Design review of an antibody Fv against the ChsH2 rubredoxin-like zinc ribbon domain-containing protein

The target was the ChsH2 rubredoxin-like zinc ribbon domain-containing protein from Actinomycetes bacterium, possibly a single domain of it: MSGLSVWRCESCGRRIFPRRELCPYCGGRTFAAERADRGIATQVTSHRGVGLACVRVGDDVTLLTRADPAVAMGSEVTLRVDGGAPVAEIP

The starting Fv, numbered sequentially along its heavy (H:) and light (L:) chains, was: VH: QVQLQQPGAEVVKPGASVRLSCKASGYTFTKHAMNWVKQRPGQGLEWIGNILPKDGKTNHNEKFKSKATLTADTSSSTAYMQLSSLTSDDSAVYYCARLTFPEPDGNYWGQGTTLTVSS VL: DVQMTQSPASLSVSVGETVTITCRASENIYFDLAWYQQKQGKSPQLLVYAAAFLAAGVPSRFSGSGSGTQYSLKINSLQSEDFGSYYCQHIYSLPLTFGSGTKLEIK

In silico complex, binder last:
Amino acid sequence: MSGLSVWRCESCGRRIFPRRELCPYCGGRTFAAERADRGIATQVTSHRGVGLACVRVGDDVTLLTRADPAVAMGSEVTLRVDGGAPVAEIP
Amino acid sequence: QVQLQQPGAEVVKPGASVRLSCKASGYTFTKHAMNWVKQRPGQGLEWIGNILPKDGKTNHNEKFKSKATLTADTSSSTAYMQLSSLTSDDSAVYYCARLTFPEPDGNYWGQGTTLTVSS
Amino acid sequence: DVQMTQSPASLSVSVGETVTITCRASENIYFDLAWYQQKQGKSPQLLVYAAAFLAAGVPSRFSGSGSGTQYSLKINSLQSEDFGSYYCQHIYSLPLTFGSGTKLEIK
């Protein structure tokens, strides 16, 4: 699987994953799908051996992902879905 | 840089209405929902609702839907909350806040307005 | 609506101790959880966002963890400036809700 869809709220422009009925930021009900397949890991941490990353996609989208161990702050990453959750990995 | 300015205190009589203000600066006011939060003395935080200034649409905690009316003036970058039919239960600190995650730069709070409803 | 159950309601502890505060959400909130510190008379300040990432300027003795419905804030080697109130809050869905708070007092 390659990439994932982020859902941009058409009212406030905030992006979410996974899709929900209402935008948690503004309550908007309509979303545009945007393909996200690459990004920059802007922060990385781990919890009980599981890597987590904040991944910036484009100028203003940030996704919370699981992260492969090789992902570090500043890494360019590719995105995929694994078991319904976003994952960042080194290309 | 992001600032949310609120008056420090308001004193009002029971049964009256009051309009609390929150003047925003340092960001594009229309692009971010403004949230309102209540805190009674010694108590926790309760989300009242929010407004998206771009289109004026509001969302409320059902508890506050008849109590609070939220508006925004985009020309002055100011959000407003009107509280009606005031009782002593409305005596609290009221915050405006920008509650955007996951970014650390997206979370900003006003200093709060202390509302006293005096008998 | 997502309900947040925070515990304990209060703690009386000494400087140098380690503290753990927990929040349970009524459903999976997918790491959309923040922790705030509030000093008496001040507005809340963000400590942790996305369950696990420290906000800018927050000392490394603070850490957040958790997933699904169970989340924790840990303060290692408590300092005198850490006394105050702590709240969790989700931004997964509307309405937003806060935990009931934990008051951290000096013993």
């Amino acid at each position: 699987m390659s990439g994932l869809s982020v859902w941009r709220c058409e009212s406030c422009g905030r992006r979410i994953f996974p899709r929900r009925e209402l935008c948690p930021y503004c309550g908007g009900r309509t979303f545009a799908a945007e393909r996200a397949d690459r990004g920059i890991a802007t922060q990385v941490t781990s919890h009980r051996g599981v890597g987590l990353a904040c991944v910036r996609v484009g100028d203003d989208v940030t996704l919370l992902t699981r992260a492969d161990p090789a992902v570090a702050m500043g890494s360019e990453v590719t995105l995929r879905v694994d078991g319904g959750a976003p994952v960042a990995e080194i290309p | 840089q992001v600032q949310l300015q609120q008056p420090g205190a308001e004193v009002v009589k029971p049964g009256a209405s009051v309009r609390l203000s929150c003047k925003a600066s340092g960001y594009t006011f229309t692009k971010h929902a403004m949230n309102w939060v209540k805190q009674r003395p010694g108590q926790g935080l309760e989300w009242i609702g929010n407004i998206l200034p771009k289109d004026g649409k509001t969302n409320h905690n059902e508890k506050f839907k008849s109590k609070a009316t939220l508006t925004a003036d985009t020309s002055s970058s100011t959000a407003y909350m009107q509280l009606s039919s005031l009782t002593s239960d409305d005596s609290a600190v009221y915050y405006c806040a920008r509650l955007t995650f996951p970014e650390p730069d997206g979370n900003y709070w006003g200093q709060g307005t202390t509302l006293t409803v005096s008998s | 609506d997502v309900q947040m159950t925070q515990s304990p309601a209060s703690l009386s502890v000494s400087v140098g101790e380690t503290v753990t505060i927990t929040c349970r959400a009524s459903e999976n909130i997918y790491f959309d959880l923040a922790w705030y510190q509030q000093k008496q008379g001040k507005s809340p300040q963000l400590l942790v966002y996305a369950a696990a990432f420290l906000a800018a300027g927050v000392p490394s003795r603070f850490s957040g963890s958790g997933s699904g419905t169970q989340y924790s804030l840990k303060i290692n080697s408590l300092q005198s400036e850490d006394f105050g109130s702590y709240y969790c809050q989700h931004i997964y869905s509307l309405p937003l809700t806060f935990g009931s708070g934990t008051k951290l007092e000096i013993k």

All structures and binding effects here are computed predictions, not measurements.

The first mutant combined H:A33→I in CDR-H1 with H:L52→F in CDR-H2. The alanine had grazed Y25 and C26 of the target (whose residues carry no prefix), and the leucine had packed on S11, C12 and C26. The modelled interaction got weaker, so the starting sequence remained the working design. H:I33 packed on Y25 and C26, but H:F52 found no steady contact, the pose shifted, and H:K54 lost its hydrogen bond to the S11 backbone. Two larger side chains may have crowded these loops.

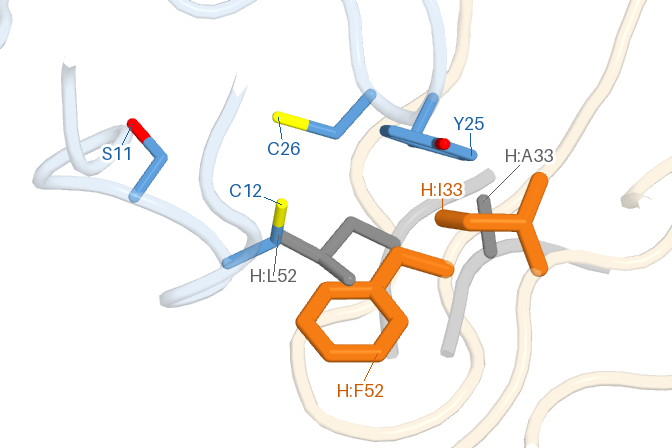
H:L52→F and H:A33→I are shown with S11, C12, Y25 and C26, with old side chains in gray, new ones in orange and target residues in blue. Only one of the repeated predictions is pictured each time, with dashes for its possible hydrogen bonds; the text goes by what most predictions agree on, which may be fewer bonds.

H:P102→I replaced a CDR-H3 proline that packed on T62. This weakened the modelled interaction and was dropped. Isoleucine still packed on T62, so the contacts did not explain the loss; proline's rigidity may have helped shape the loop.

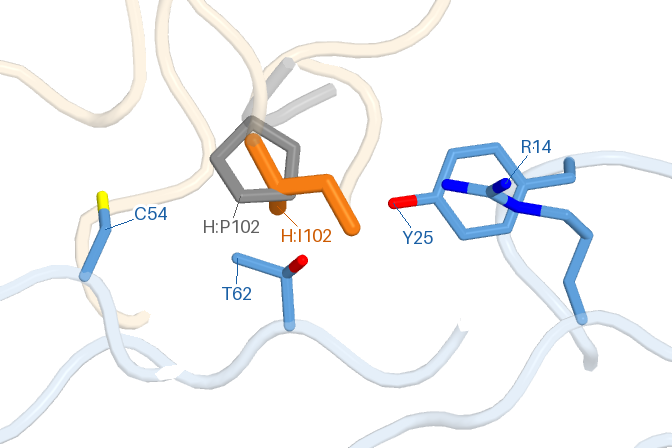
H:P102→I is shown with R14, Y25, C54 and T62.

H:F101→G, L:D32→G and L:I91→E were tested together. The old residues, in CDR-H3, CDR-L1 and CDR-L3, had respectively hydrogen-bonded to Y25 through the backbone, formed a salt bridge with R20 and packed on Y25. The modelled interaction became much weaker, with no reliable pose, and the set was discarded. Losing the salt bridge or putting a charge against the Y25 ring could each have been responsible.

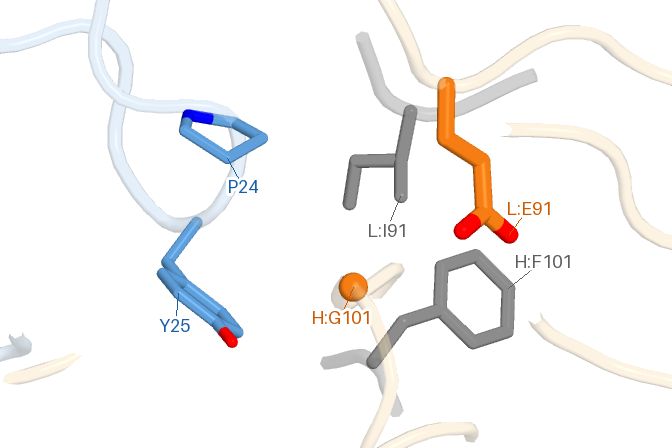
L:I91→E and H:F101→G are shown with P24 and Y25.

The next mutant carried L:Y49→H in the framework and L:Y92→E and L:L94→A in CDR-L3. L:Y49 had hydrogen-bonded to Q43, L:Y92 had packed on R20 and bonded to it through the backbone, and L:L94 had packed on P24. The result was a far weaker modelled interaction, and none was kept. The complex could not be placed confidently, perhaps because two CDR-L3 packing surfaces were reduced at once.

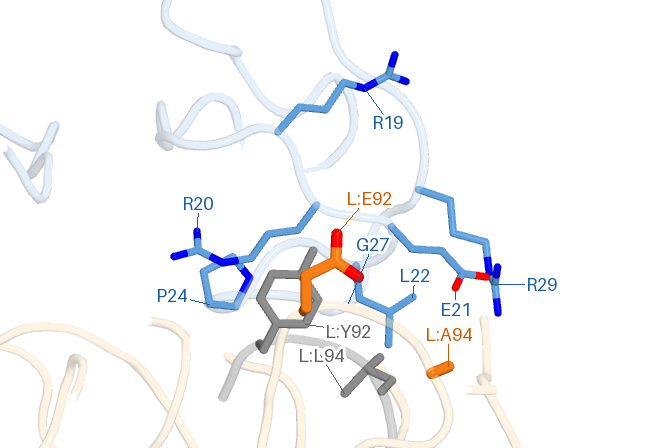
L:L94→A and L:Y92→E are shown with the target stretch from R19 to L22 and with P24.

H:N50→I changed a CDR-H2 asparagine that hydrogen-bonded to the Y25 backbone. The modelled interaction was about unchanged, and the working design kept asparagine. Isoleucine packed on Y25 and C26, while H:N59 lost its hydrogen bond to the C26 backbone. The new packing apparently offset the lost polar contacts.

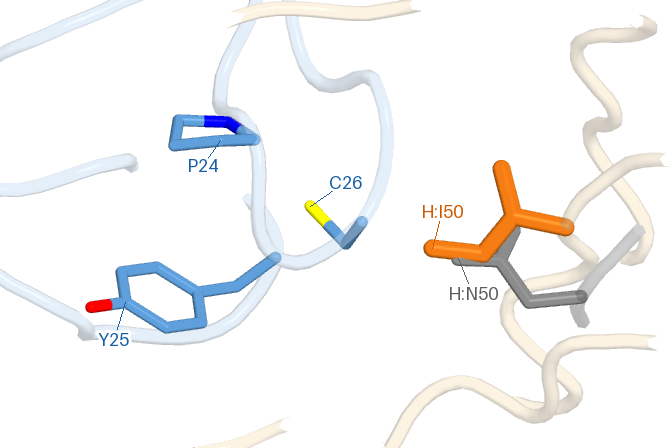
H:N50→I is shown with P24, Y25 and C26.

L:L96→F enlarged a CDR-L3 residue that only brushed P24. The modelled interaction weakened sharply, and leucine stayed. No dependable pose emerged. This position usually lies where the heavy and light chains meet, so a ring may have disturbed the neighbouring loops.

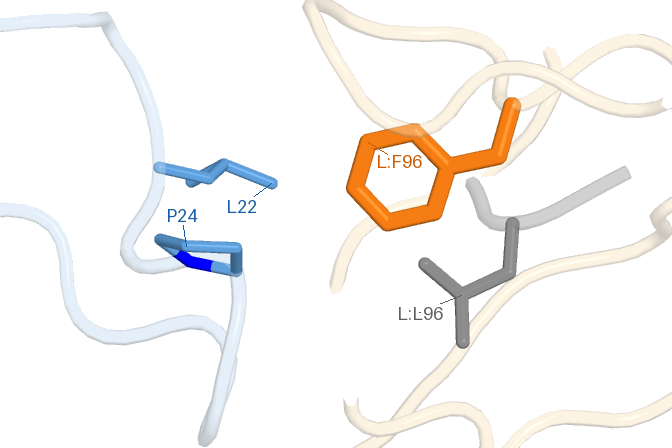
L:L96→F is shown with L22 and P24.

L:Y92→R replaced, on its own, the tyrosine that lay against R20 and bonded to it through the backbone. With a much weaker modelled interaction, this mutant was rejected. The binding mode was uncertain, but exchanging a ring for a positive charge beside a target arginine plausibly turned good packing into repulsion.

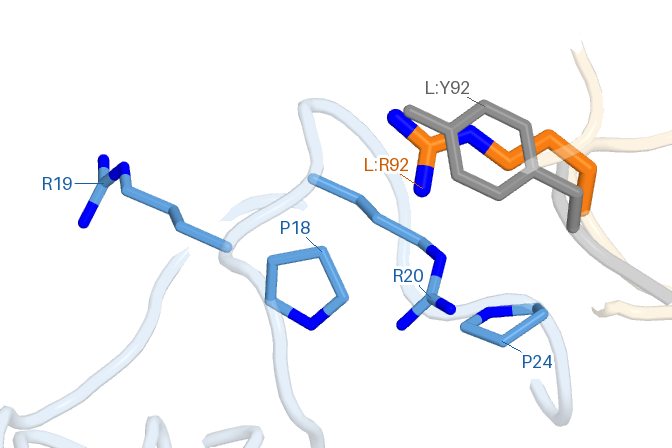
L:Y92→R is shown with P18, R19, R20 and P24.

H:A33→G and H:N50→H were paired with L:F53→L in CDR-L2. H:A33 had skimmed Y25 and C26, H:N50 had bonded to the Y25 backbone, and L:F53 had covered Q43, V44, T45, L52, A53, C54 and L64. The modelled interaction came out weaker, leaving the working design as it was. In a shifted pose, H:G33 made a backbone hydrogen bond with C26 and H:H50 packed on G27, but H:L52 and H:K54 both left S11. L:L53 reached only Q43 and T45, suggesting that leucine could not span the strands as the ring had.

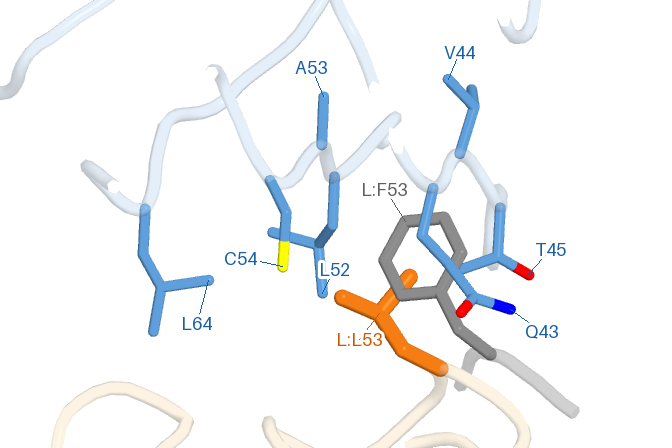
L:F53→L is shown with Q43, V44, T45, L52, A53, C54 and L64.

H:F101→G was tried with L:Y49→R, changing the residues that bonded to Y25 through the backbone and to Q43. The modelled interaction got stronger, and both mutations entered the working design. L:R49 kept the hydrogen bond to Q43, whereas H:G101 made only glancing contact with R14 and Y25. The contacts did not account for the gain, and neither mutation was isolated. Still, glycine's acceptance here suggested that L:D32→G or L:I91→E had caused the earlier loss.

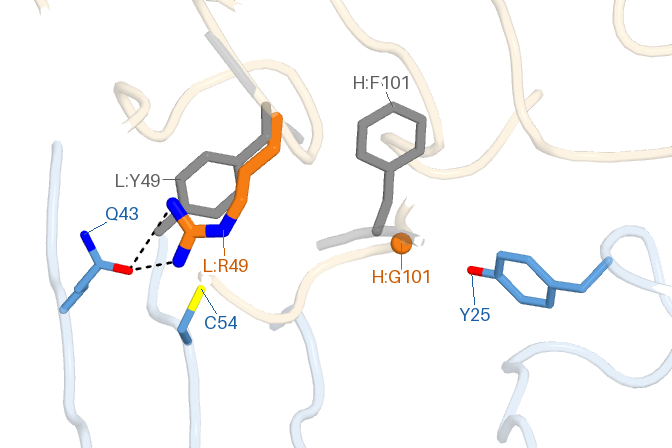
L:Y49→R and H:F101→G are shown with Y25, Q43 and C54.

H:L52→T and L:Y30→K altered the leucine on S11, C12 and C26 and a CDR-L1 tyrosine that packed on P18. The modelled interaction was far weaker, and both were set aside. No trustworthy pose was found. Each mutation put a more polar side chain at a packing site, so either could have been costly.

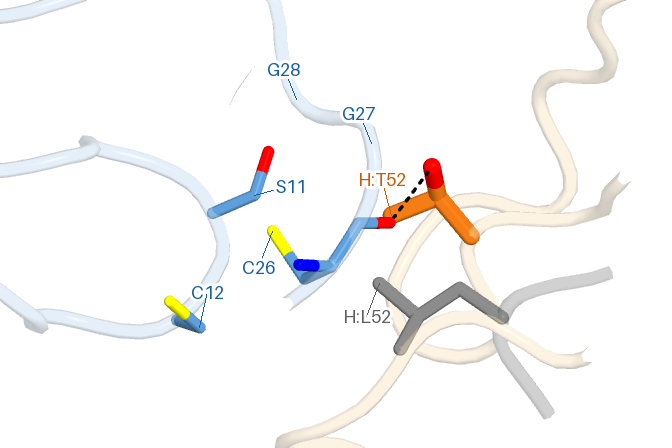
H:L52→T is shown with S11, C12, C26, G27 and G28.

L:F53→L was then combined with L:I91→E, changing the ring spread over the strands from Q43 to L64 and the isoleucine on Y25. A large weakening of the modelled interaction ruled out the pair, and no pose could be assigned with confidence. Both mutants containing L:E91 had now behaved this way, making a carboxylate beside Y25 the likelier culprit, although it was never tested alone.

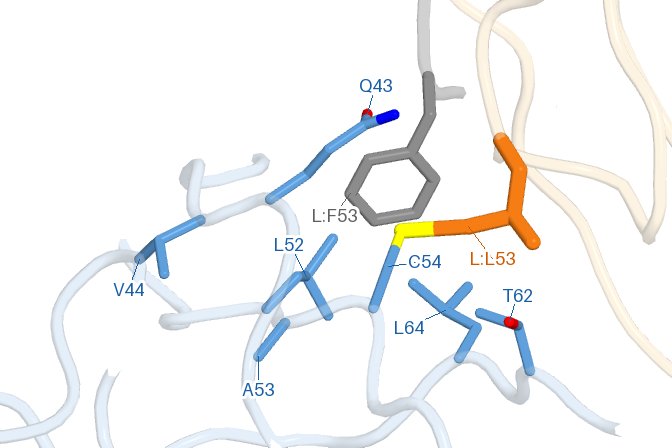
L:F53→L is shown with Q43, V44, L52, A53, C54, T62 and L64.

Another mutant brought together H:N50→S, L:F31→I and L:L96→V. H:N50 had bonded to the Y25 backbone, L:F31 in CDR-L1 had packed on L52 and L64, and L:L96 had lightly touched P24. The modelled interaction weakened, and the mutant was not kept. H:S50 and L:V96 made no lasting contact, and L:I31 held only L64. Although H:P102 gained packing on L64, the three smaller side chains probably left the interface underfilled.

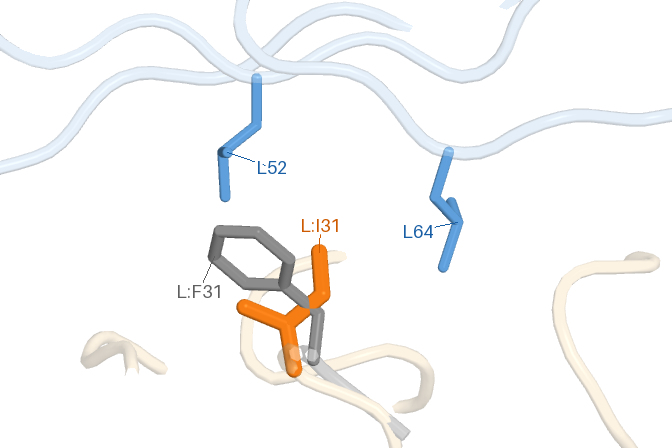
L:F31→I is shown with L52 and L64.

L:A50→G, L:L94→E and L:L96→Y changed a CDR-L2 alanine packed on L64, the leucine packed on P24 and the leucine that grazed it. The modelled interaction got much weaker, so all were dropped. L:G50 scarcely reached L64, L:E94 packed on L22 instead of P24, and L:Y96 only brushed L22, C23 and P24. H:A33 and H:N59 gained hydrogen bonds, but H:N50 lost its own and H:L52 left S11 and C12. As with L:L96→F, a ring at this position may have unsettled the fit.

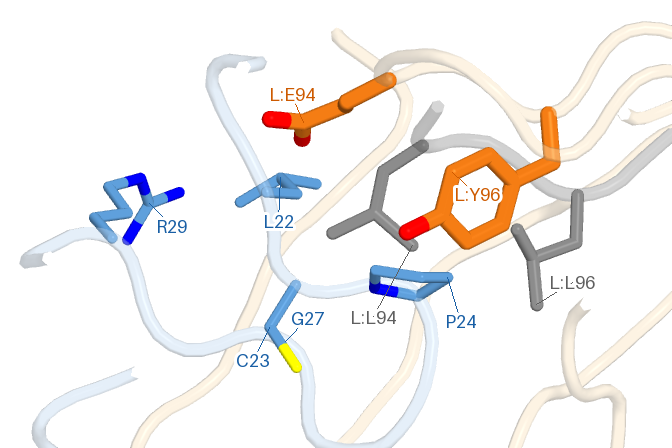
L:L94→E and L:L96→Y are shown with L22, C23, P24, G27 and R29.

H:L52→M, L:D32→E and L:Y92→S replaced the leucine on S11, C12 and C26, the aspartate paired with R20 and the tyrosine lying against R20. This gave a far weaker modelled interaction and was not carried forward. The salt bridge and the backbone hydrogen bond to R20 both survived, but L:S92 no longer packed on it and H:M52 missed S11. The polar contacts were apparently not enough without that packing.

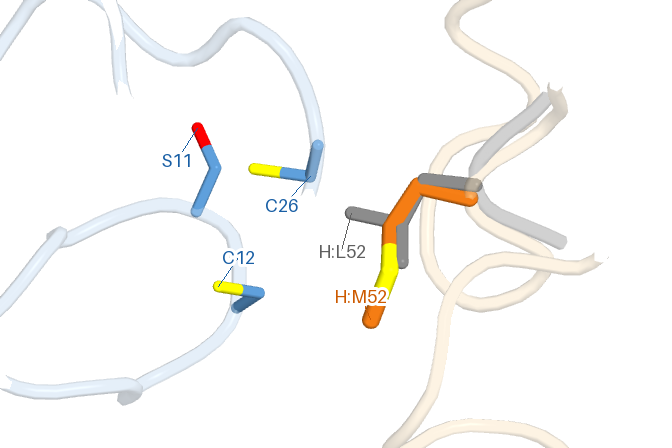
H:L52→M is shown with S11, C12 and C26.

L:F31→W was a single change to the phenylalanine on L52 and L64. It strengthened the modelled interaction and joined the working design. Tryptophan kept both contacts and extended to T65 and R66; elsewhere, H:P102 gained packing on T62 and L:S65 lost a hydrogen bond to H47. The larger ring probably covered more of this strand surface, consistent with the reduced reach of isoleucine earlier.

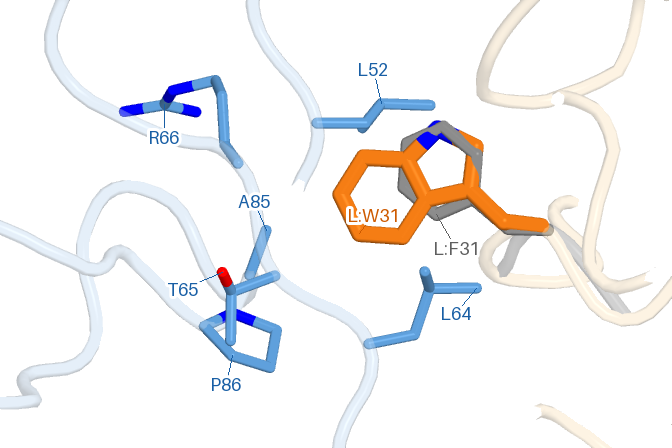
L:F31→W is shown with L52, L64, T65, R66, A85 and P86.

H:N50→I was combined with H:K57→I, also in CDR-H2, and L:Y92→F. H:N50 had bonded to the Y25 backbone, H:K57 had no steady contact, and L:Y92 had packed on R20 and bonded to it through the backbone. The modelled interaction became stronger, and all three were kept. H:I50 packed on Y25 and C26, H:I57 reached G27, and L:F92 added P18 while keeping both R20 contacts. L:Y30 gained F17 and L:L94 gained L22, though H:N59 lost its bond to C26. Broader nonpolar packing was the likely reason. Since H:N50→I alone had been neutral, the gain probably involved one or both of the others.

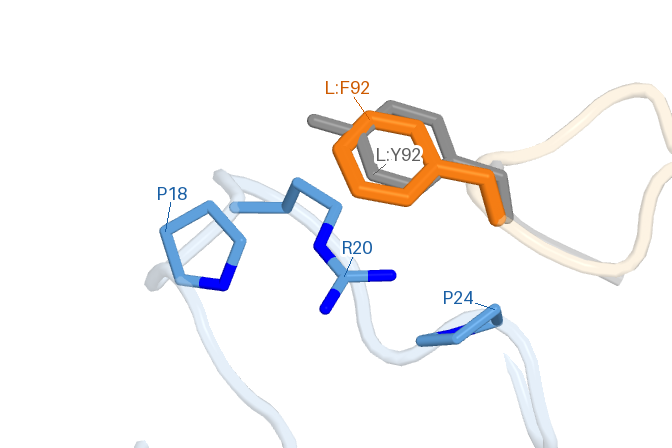
L:Y92→F is shown with P18, R20 and P24.

That mutant was the best overall, with a confidently predicted interface and a modelled interaction far stronger than at the start. It carried H:N50→I, H:K57→I, H:F101→G, L:F31→W, L:Y49→R and L:Y92→F.

Its sequence was: VH: QVQLQQPGAEVVKPGASVRLSCKASGYTFTKHAMNWVKQRPGQGLEWIGIILPKDGITNHNEKFKSKATLTADTSSSTAYMQLSSLTSDDSAVYYCARLTGPEPDGNYWGQGTTLTVSS VL: DVQMTQSPASLSVSVGETVTITCRASENIYWDLAWYQQKQGKSPQLLVRAAAFLAAGVPSRFSGSGSGTQYSLKINSLQSEDFGSYYCQHIFSLPLTFGSGTKLEIK

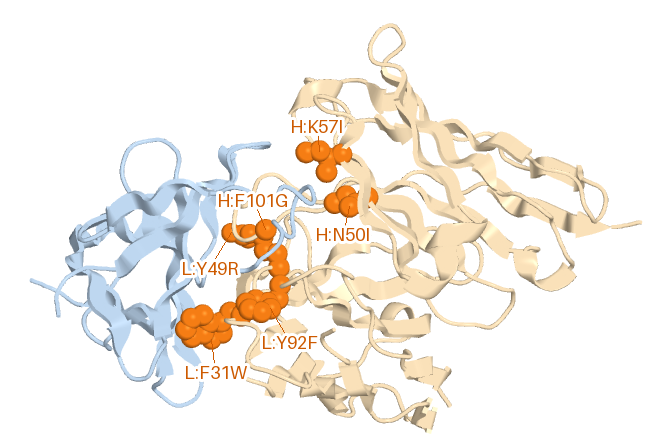
The whole final complex is shown with the target in pale blue, the binder in pale orange and side chains that differ from the start as orange spheres.

On the target's strands, the predictions favored broad aromatic coverage: tryptophan at L:31 over L52 and L64 to R66, and phenylalanine at L:53 over Q43 to T45 and L52 to C54. Proline at H:102 packed on T62 and L64, and arginine at L:49 supplied a hydrogen bond to Q43.

On the loops, they favored an uncharged ring at L:92 against R20, with L:D32 providing the salt bridge and L:Y30 covering F17 and P18. The stretch from L22 to G27 suited aliphatic side chains at L:91, L:94, H:50, H:52 and H:57, although asparagine did about as well at H:50. In the best model, H:K54 also bonded to the S11 backbone, and R14 made a hydrogen bond with H:H32 and a salt bridge with H:E103.

The clearest things to avoid, each predicted from a single mutation, were arginine at L:92, phenylalanine at L:96 and isoleucine at H:102. Less certainly, because they came with other mutations, the predictions disfavored glutamate at L:91 or L:94, replacing H:L52, and giving up the rings at L:31, L:53 or L:92.